Target, a DUF4440 domain-containing protein from Bacteroidota: MKKNKFLLLTFSLMVLAFMSCSESKPAAEPMEEPMEEVKAPDMAAIKTTIQEIENKFATATTNKDVDAVVAFYSDDAVSMSDDEPMVVGKEAIKKDIEEGMAKRKGDKITTFEVMGVYGSEDQVTETGKTIVKDKDGKVVYTGKYMAIWEKRNGEYLCIADISNADAPEKK

Starting binder, a nanobody of 113 residues: DVQLVESGGGLVQPGGSLRLSCAASESISGIFGMAWYRQGPGEQRELVAVIAFGGYTNYADSVKGRFTISRDNAKNMVYLLMSNLRPEDTAVYYCNRGSSGPWGQGTQVTVSS

Computed backbone of the complex, before any changes:
């Protein structure tokens, strides 16, 4: 097959003079699959979701349902409370919850109020308040907490929390 | 999917030692903590050791003082050093992030007298 020198010459003159400028348009080739850009998370929706989880957590706490409370924690979770050592792992957390609930006298109503949520959909840092009332509606405890929720297999699990009372316990 | 591959199991005499390894197929830098589990014949899988953020650890009562969990984030590795092995430590060992799955194939540890 013989190459046509005339065709090659004609093509070179036309393309170099004018078509090269037209071909430099970068918008002509989005041929690669676009990498999905990281979008800012919807923190209002996340806050609503975390508050719903905390409502269920509070109900389980109110009912002294150890297994239901423990189910909110991951197996590798860390729980930190004032006046005690760090509690590492879900089984140790379960034992700590069992001991705490055994000391809890009377019927108490626990609520958790989410103050703020931060981070990403996959890992949420929460700040919140705890209020505990007796049967008559008297506030008997107030406190605050920070918790980290991580989405694992489509569900948020608490992987770390820290809490303490607003005031020392009276004797 | 991040795959976790367990290795280092084998046949060992009572009182012996083994080091299990857990290798991740991708970076595990986003993982807060890691755990080792084991499952004996006809038994449910049980948590053996956990290493949490900051390197804090805890162990099942049956292995305290004999097993040590550690991690190397630069190599995407978690280890379980098992010492003074007993026949009741015979099981398939798994690593995971403390969820109900997915589980790898595990690595068999057999302690025979």

Residues are numbered sequentially along each chain as shown, not by an antibody scheme. The structures and the binding outcomes below are all calculated; none has been measured.

## The site

The starting nanobody is modelled against a mixed surface. One part is acidic: the target's Asp75 and Asp76 sit in a loop, where the binder's Tyr37 hydrogen-bonds to Asp75, the backbone of Gly33 hydrogen-bonds to Asp76, and Val50 packs against Asp76. A second part is greasy. The binder's Phe32 rests on Ile159 and Ala160 in target strands, Tyr56 covers Met86 in a loop, and Asn58 both packs on Val88 and hydrogen-bonds to its backbone.

The third part belongs to CDR3. The binder's Arg97 forms a salt bridge with Glu150, and its backbone hydrogen-bonds to Arg152, although the two arginines also bring like charges close together. The backbone of Gly101 hydrogen-bonds to the target's Asn153.

Each mutant below is compared with the parent sequence, meaning the best design up to that point.

## Mutant 1: Tyr56Ile

Tyr56Ile comes out level with the parent sequence in the prediction, so the parent stays as it is. Tyr56, in CDR2, packs on the target's Met86. Ile56 still covers Met86 and also reaches Val88. Both target residues are hydrophobic, which probably explains why an aliphatic side chain does about as well here as an aromatic one.

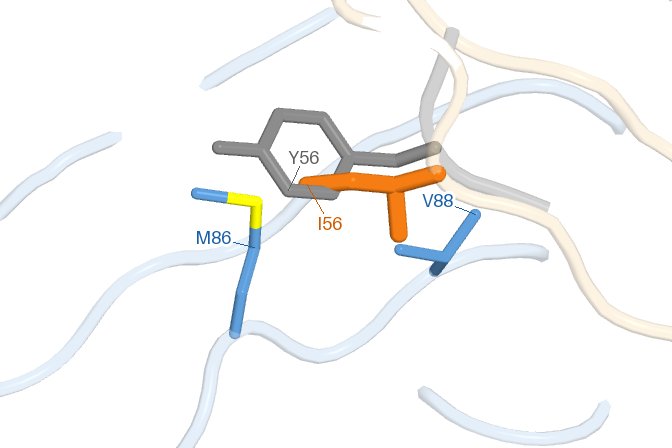
Close-up of Tyr56Ile with the target's Met86 and Val88; the old side chain is gray, the new one orange and the target's residues blue. Throughout, dashed lines are the polar contacts of just the one model drawn; only those that persist from model to model count as bonds in the text.

## Mutant 2: Asn58Asp

Asn58Asp brings a predicted loss, and the parent sequence is kept. In the parent, the side chain of CDR2 residue Asn58 hydrogen-bonds to the backbone of the target's Val88 and packs on the same residue. With Asp58 the model no longer settles on a pose that can be trusted, so no new contacts can be read. A likely reason is that the edit puts a negative charge against a hydrophobic residue, with no positive partner seen there.

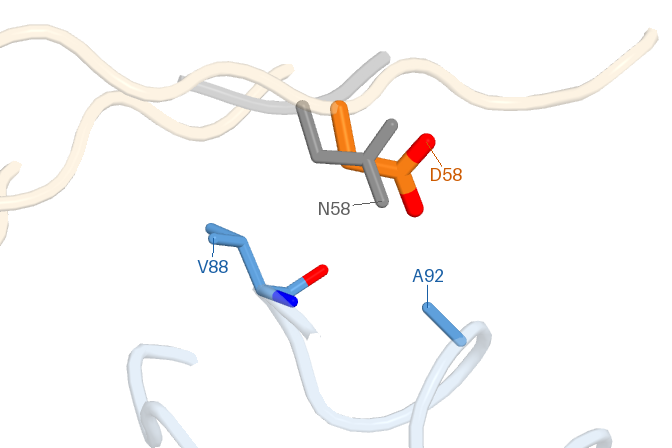
Close-up of Asn58Asp with the target's Val88 and Ala92.

## Mutant 3: Gly98Ile

Gly98Ile falls behind in the prediction and is not carried forward. Gly98 sits in CDR3 and makes only slight contact with the target's Asp75. The mutant gives no dependable pose. Isoleucine is bulky and greasy, and it would arrive beside charged target residues, so a mismatch in polarity is a reasonable guess.

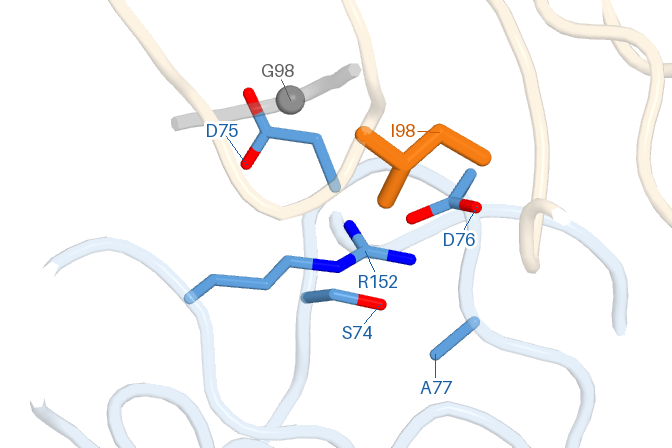
Close-up of Gly98Ile, laid onto the earlier design's pose, with the target's Asp75, Asp76 and Arg152 among the residues drawn.

## Mutant 4: Asn58Leu

This edit returns to position 58, and Asn58Leu also comes out behind the parent sequence, which stays. Leucine could in principle suit the greasy side of Val88, but it cannot replace the side-chain hydrogen bond that Asn58 makes to that residue's backbone. That missing polar group may account for the predicted loss, though without a reliable pose the model cannot confirm it.

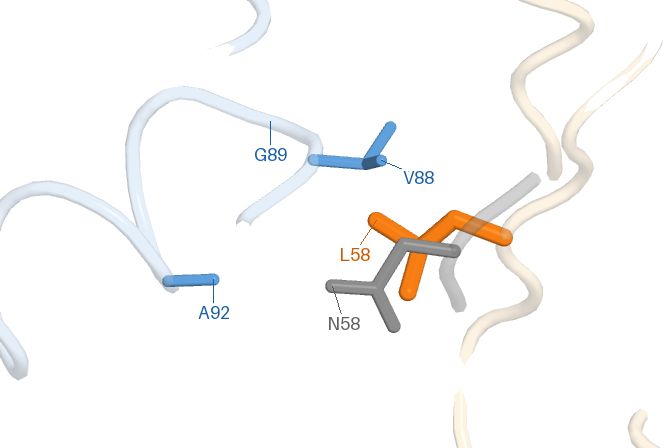
Close-up of Asn58Leu with the target's Val88, Gly89 and Ala92.

## Mutant 5: Gly98Thr

Gly98Thr is another predicted loss, and Gly98 remains in the parent sequence. Threonine is smaller than isoleucine and carries a hydroxyl, yet the binding pose is again uncertain. Polarity alone does not seem to be enough at this spot near Asp75. The slight contact made by Gly98 says little about why.

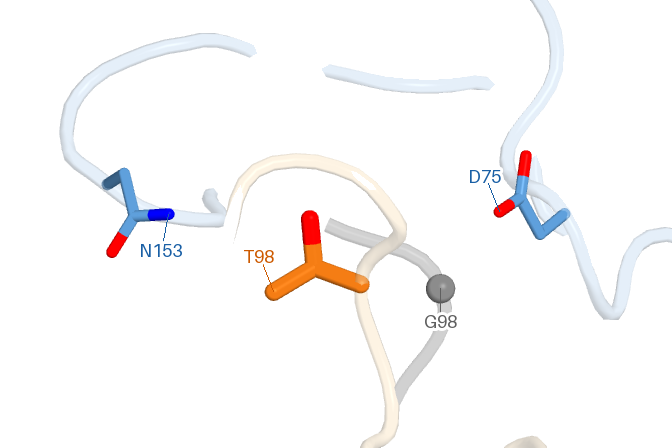
Close-up of Gly98Thr, laid onto the earlier design's pose, with the target's Asp75 and Asn153.

## Mutant 6: Asn58Lys

Asn58Lys trails the parent sequence in the prediction, so Asn58 stays. The edit swaps a neutral polar side chain for a long, positively charged one. As with aspartate and leucine here, the contacts with Val88 can no longer be modelled with confidence. One inference fits all three: this position needs a side chain that is polar but uncharged.

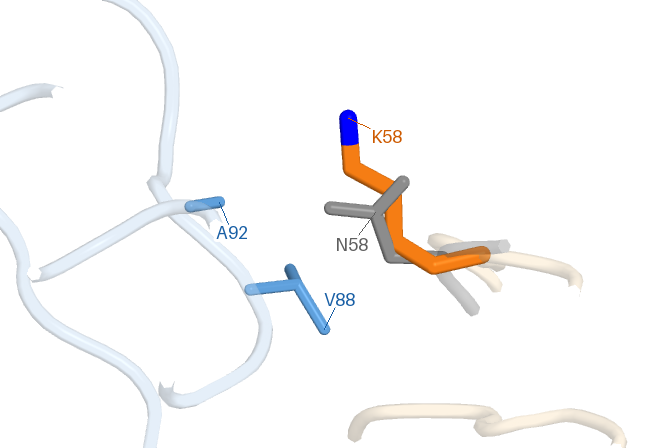
Close-up of Asn58Lys with the target's Val88 and Ala92.

## Mutant 7: Val50Lys, Thr57Ile and Arg97Asp

Together, these three edits give a predicted loss, and none is kept. In the parent, Val50 packs on the target's Asp76, Thr57 lightly meets Val88, and Arg97 has its salt bridge with Glu150. Asp97 would set a negative charge opposite that glutamate, which plausibly hurts. The edits were only tried as a set, however, and no firm pose emerges, so the loss cannot be assigned to any one of them.

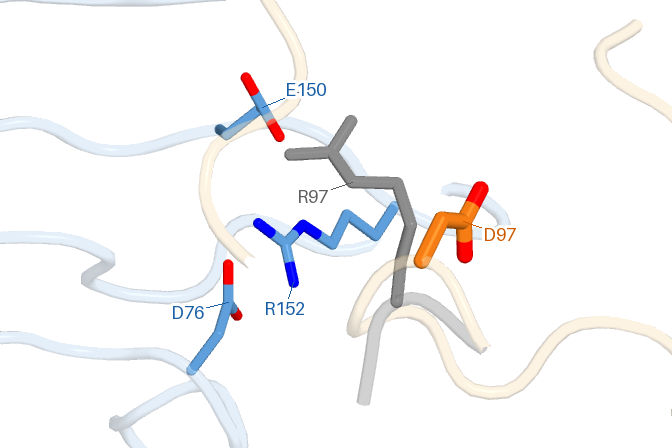
Close-up of Arg97Asp, laid onto the earlier design's pose, with the target's Asp76, Glu150 and Arg152.

## Mutant 8: Phe32Tyr

Phe32Tyr yields a predicted gain and becomes part of the new parent sequence. Phe32, in CDR1, packs on the target's Ile159 and Ala160. Tyr32 still packs on Ile159, adds Ile148 and Gln123, and forms a hydrogen bond to Gln123. Nearby in the binder, Ala52 now meets Val78, while Phe53 rests on Ile148 and Ala160. The added hydroxyl probably helps by giving a polar neighbor a partner while the ring stays on the greasy surface.

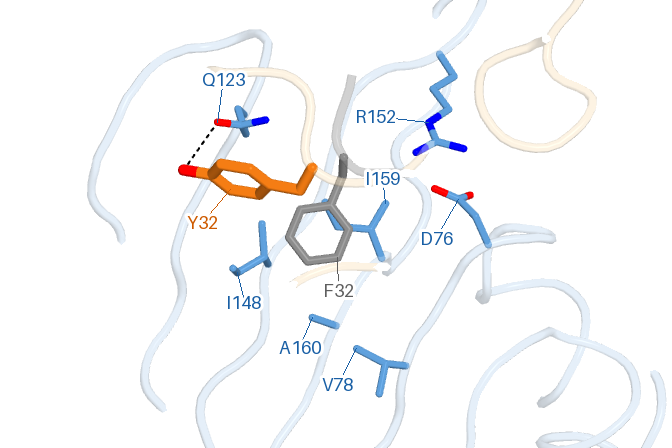
Close-up of Phe32Tyr with the target's Gln123, Ile148, Ile159 and Ala160 among the residues drawn.

## Mutant 9: Gly98Asp, Ser100Arg and Gly101Tyr

This CDR3 triple comes out ahead in the prediction, and all three edits enter the parent sequence. Asp98 forms a salt bridge with the target's Arg152 and hydrogen-bonds to the backbone of Asp75, despite lying near the like charges of Asp75 and Asp76. Arg100 forms a salt bridge with Asp75, hydrogen-bonds to the backbones of Ala71 and Tyr73, and packs on Leu157. Tyr101 packs on Arg152 and Asn153 and hydrogen-bonds to the backbone of Asn153.

There is a price: the binder's Arg97 gives up its salt bridge with Glu150. The new opposite-charge pairs probably outweigh it, but the set does not show how much each edit contributes.

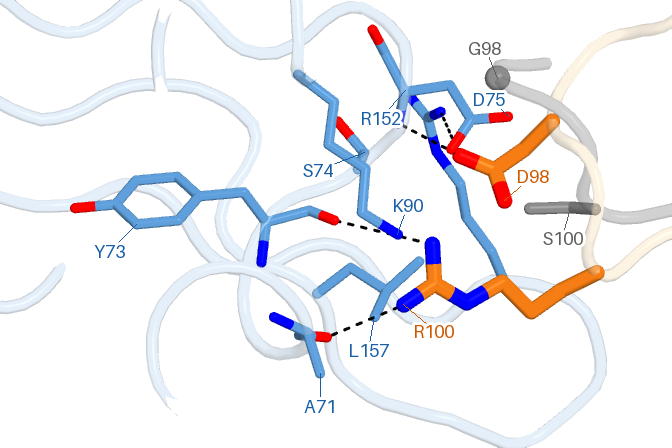
Close-up of Ser100Arg and Gly98Asp with the target's Ala71, Tyr73, Asp75, Arg152 and Leu157 among the residues drawn.

## Mutant 10: Asp98Val

Asp98Val causes a large predicted loss, so Asp98 is retained. This edit tests the aspartate by itself. Valine has no charge to pair with the target's Arg152 and no polar group to bond with the backbone of Asp75. Losing both is the likely reason for the drop, and the model no longer finds a convincing pose.

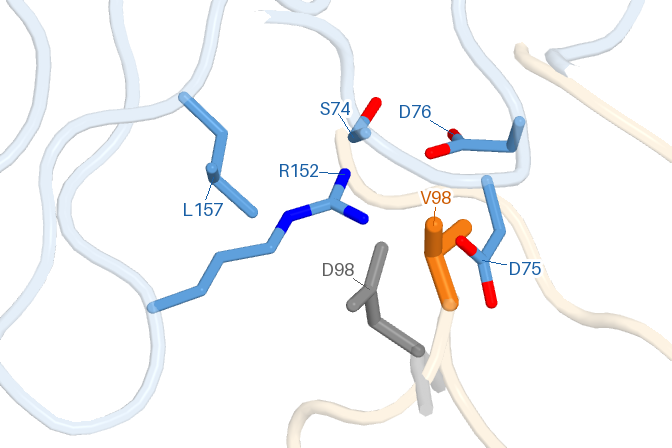
Close-up of Asp98Val, laid onto the earlier design's pose, with the target's Asp75, Asp76 and Arg152 among the residues drawn.

## Mutant 11: Arg97His, Asp98Asn and Tyr101His

The three edits together fall far behind in the prediction, and the parent sequence stands. Arg97 now makes only glancing contact with the target's Arg152, whereas Asp98 and Tyr101 are both well engaged. Asn98 stays polar but loses the negative charge that pairs with Arg152, which may be part of the trouble. With three edits at once and no secure pose, their shares remain unknown.

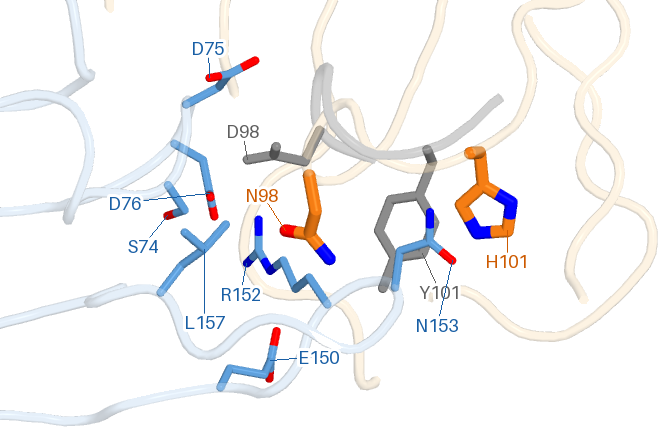
Close-up of Asp98Asn and Tyr101His, laid onto the earlier design's pose, with the target's Asp75, Arg152 and Asn153 among the residues drawn.

## Mutant 12: Tyr101Phe

Tyr101Phe also means a large predicted loss, and Tyr101 stays. Here the pose can be read. Phe101 still packs on the target's Arg152 and Asn153, but the side-chain hydrogen bond to the backbone of Asn153 is gone. Elsewhere, Arg97 regains its salt bridge with Glu150 and Ala52 loses its contact with Asp76. The missing hydroxyl is the obvious suspect, yet one hydrogen bond hardly accounts for so large a drop.

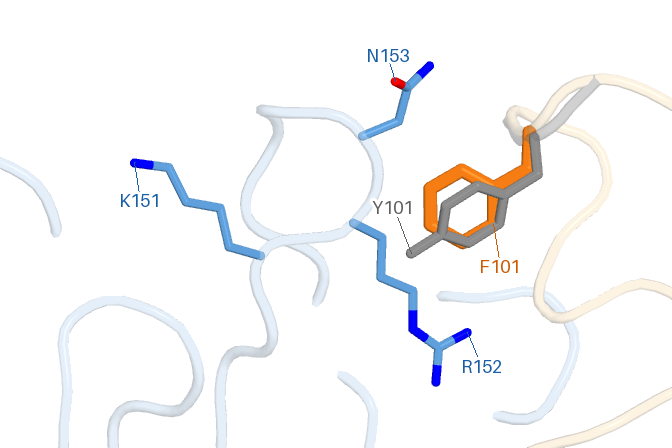
Close-up of Tyr101Phe with the target's Lys151, Arg152 and Asn153.

## Mutant 13: Gly33Arg, Asp98Ile and Ser99Asn

This combination comes out far behind the parent sequence, which is unchanged. In the parent, the backbone of Gly33 hydrogen-bonds to the target's Asp76, and Ser99 hydrogen-bonds to Asp75 through both its backbone and its side chain. Ile98 removes the charge that pairs with Arg152, a plausible cause of harm given the result for Asp98Val. What the edits at 33 and 99 do cannot be separated from it.

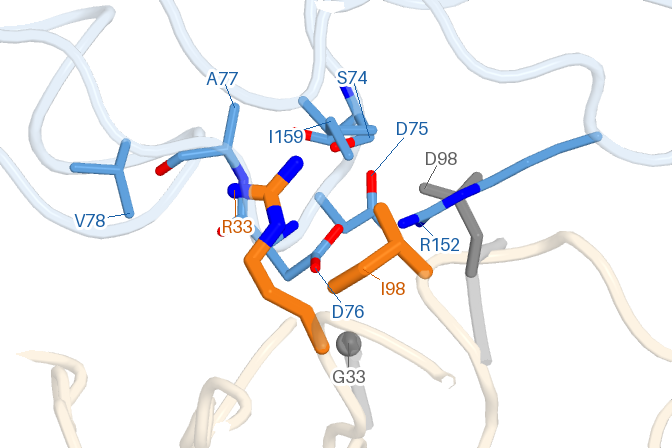
Close-up of Asp98Ile and Gly33Arg, laid onto the earlier design's pose, with the target's Asp75, Asp76 and Arg152 among the residues drawn.

## Mutant 14: Asn58Ser, Asp98Val and Tyr101Gly

These edits combine into a large predicted loss, and none is adopted. Asp98Val was already very costly alone, so it may explain much of this result. Gly101 also removes the aromatic ring that packs on the target's Arg152 and Asn153. Ser58 is small, polar and uncharged, but its own effect is hidden by the other two edits.

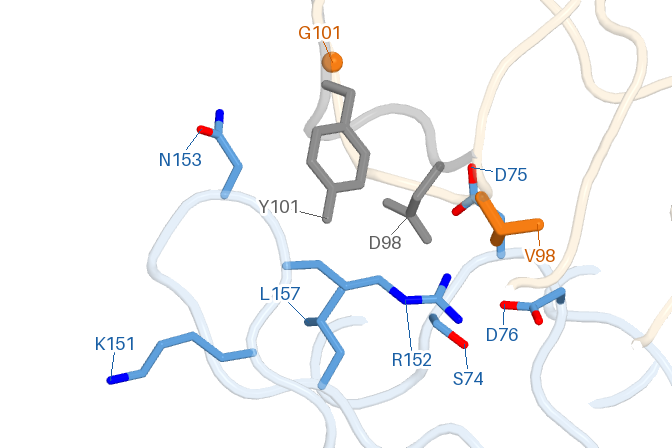
Close-up of Asp98Val and Tyr101Gly, laid onto the earlier design's pose, with the target's Asp75, Arg152 and Asn153 among the residues drawn.

## Mutant 15: Val50Trp, Phe53Leu and Arg100Phe

As a set, these edits trail the parent sequence by a wide margin in the prediction, and the parent is kept. Val50 packs on the target's Asp76, and Phe53 on Ile148 and Ala160. Arg100 has the most to lose, because phenylalanine cannot form its salt bridge with Asp75. That is a sensible suspicion, not a demonstrated cause, since the set has no reliable pose and no edit was isolated.

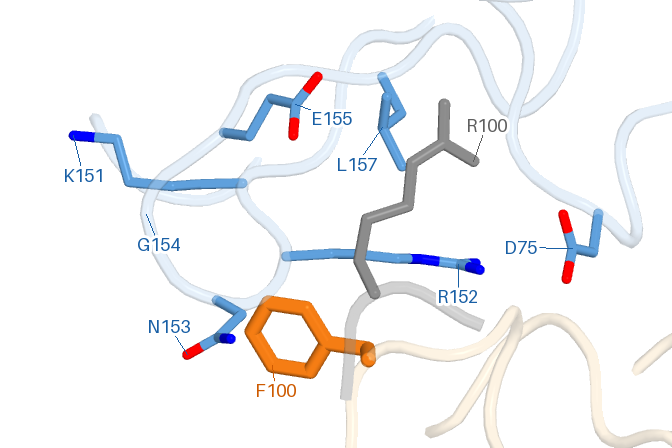
Close-up of Arg100Phe, laid onto the earlier design's pose, with the target's Asp75, Asn153 and Leu157 among the residues drawn.

## Mutant 16: Ile51Thr, Phe53Gly and Tyr101Arg

This trio, too, suffers a large predicted loss and leaves the parent sequence as it was. Ile51 only grazes the target's Asp76. Gly53 has no side chain to cover Ile148 and Ala160, and Arg101 would bring a positive charge toward the target's Arg152. Either change could hurt, but the combination does not say which one matters.

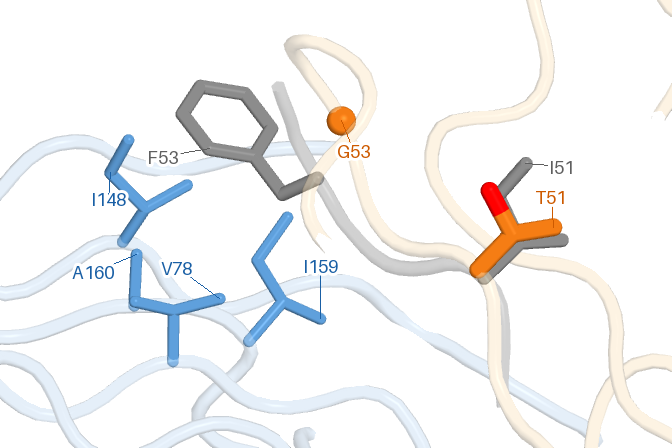
Close-up of Phe53Gly and Ile51Thr with the target's Val78, Ile148, Ile159 and Ala160.

## Mutant 17: Phe53Met

Phe53Met gives a predicted gain and joins the parent sequence. Phe53 packs on the target's Ile148 and Ala160, while Met53 packs on Val78 instead. Methionine is still hydrophobic, so it suits this surface, but the contacts do not explain why it does better. The side-chain hydrogen bond from Tyr101 to the backbone of Asn153 also disappears, so that bond cannot be essential in every context.

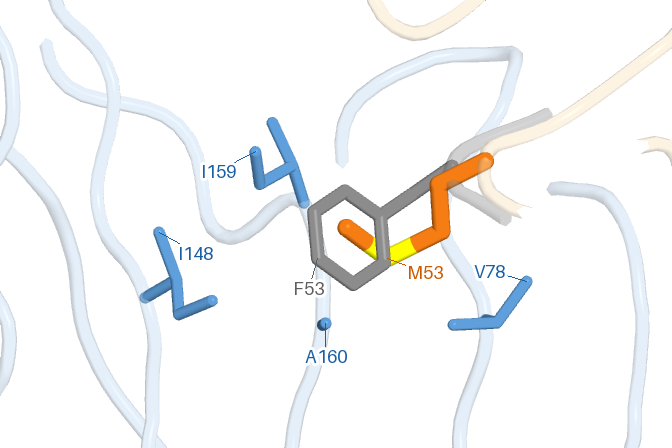
Close-up of Phe53Met with the target's Val78, Ile148, Ile159 and Ala160.

## The final design

The best design carries Phe32Tyr, Phe53Met, Gly98Asp, Ser100Arg and Gly101Tyr: DVQLVESGGGLVQPGGSLRLSCAASESISGIYGMAWYRQGPGEQRELVAVIAMGGYTNYADSVKGRFTISRDNAKNMVYLLMSNLRPEDTAVYYCNRDSRYPWGQGTQVTVSS

It comes out far ahead of the starting nanobody in the prediction, with moderate confidence in the modelled interface. Arg100 now forms salt bridges with both Asp75 and Glu155 of the target.

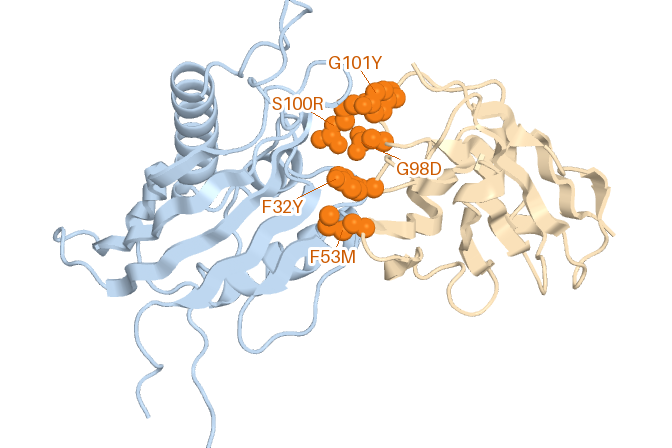
The whole final complex, with the target in pale blue, the binder in pale orange and the side chains that differ from the start as orange spheres.

## What this target wants from a binder

The predictions favor a charged, polar CDR3 beside a mostly hydrophobic CDR2. Position 98 carries the clearest lesson: with arginine at 100 and tyrosine at 101, aspartate pairs with the target's Arg152, and replacing it with valine alone is very costly. Isoleucine and threonine also fell behind in the original glycine setting. Arginine at 100 suits the acidic Asp75 and Glu155, but it was gained and tested only alongside other edits.

Position 101 favors tyrosine. Phenylalanine alone is much worse, for reasons the contacts explain only in part. At position 32, tyrosine beats phenylalanine, combining an aromatic ring for Ile159 with a polar group for Gln123.

In CDR2, position 58 wants asparagine beside Val88; aspartate, lysine and leucine each lose alone, so charge and pure grease are both best avoided. Position 53 favors methionine over phenylalanine, while leucine and glycine there were never isolated. Position 56 is forgiving, accepting tyrosine or isoleucine over Met86. Edits at 33, 50, 97 and 99 appeared only in losing combinations, so keeping the original residues there is the cautious choice, not a proven need.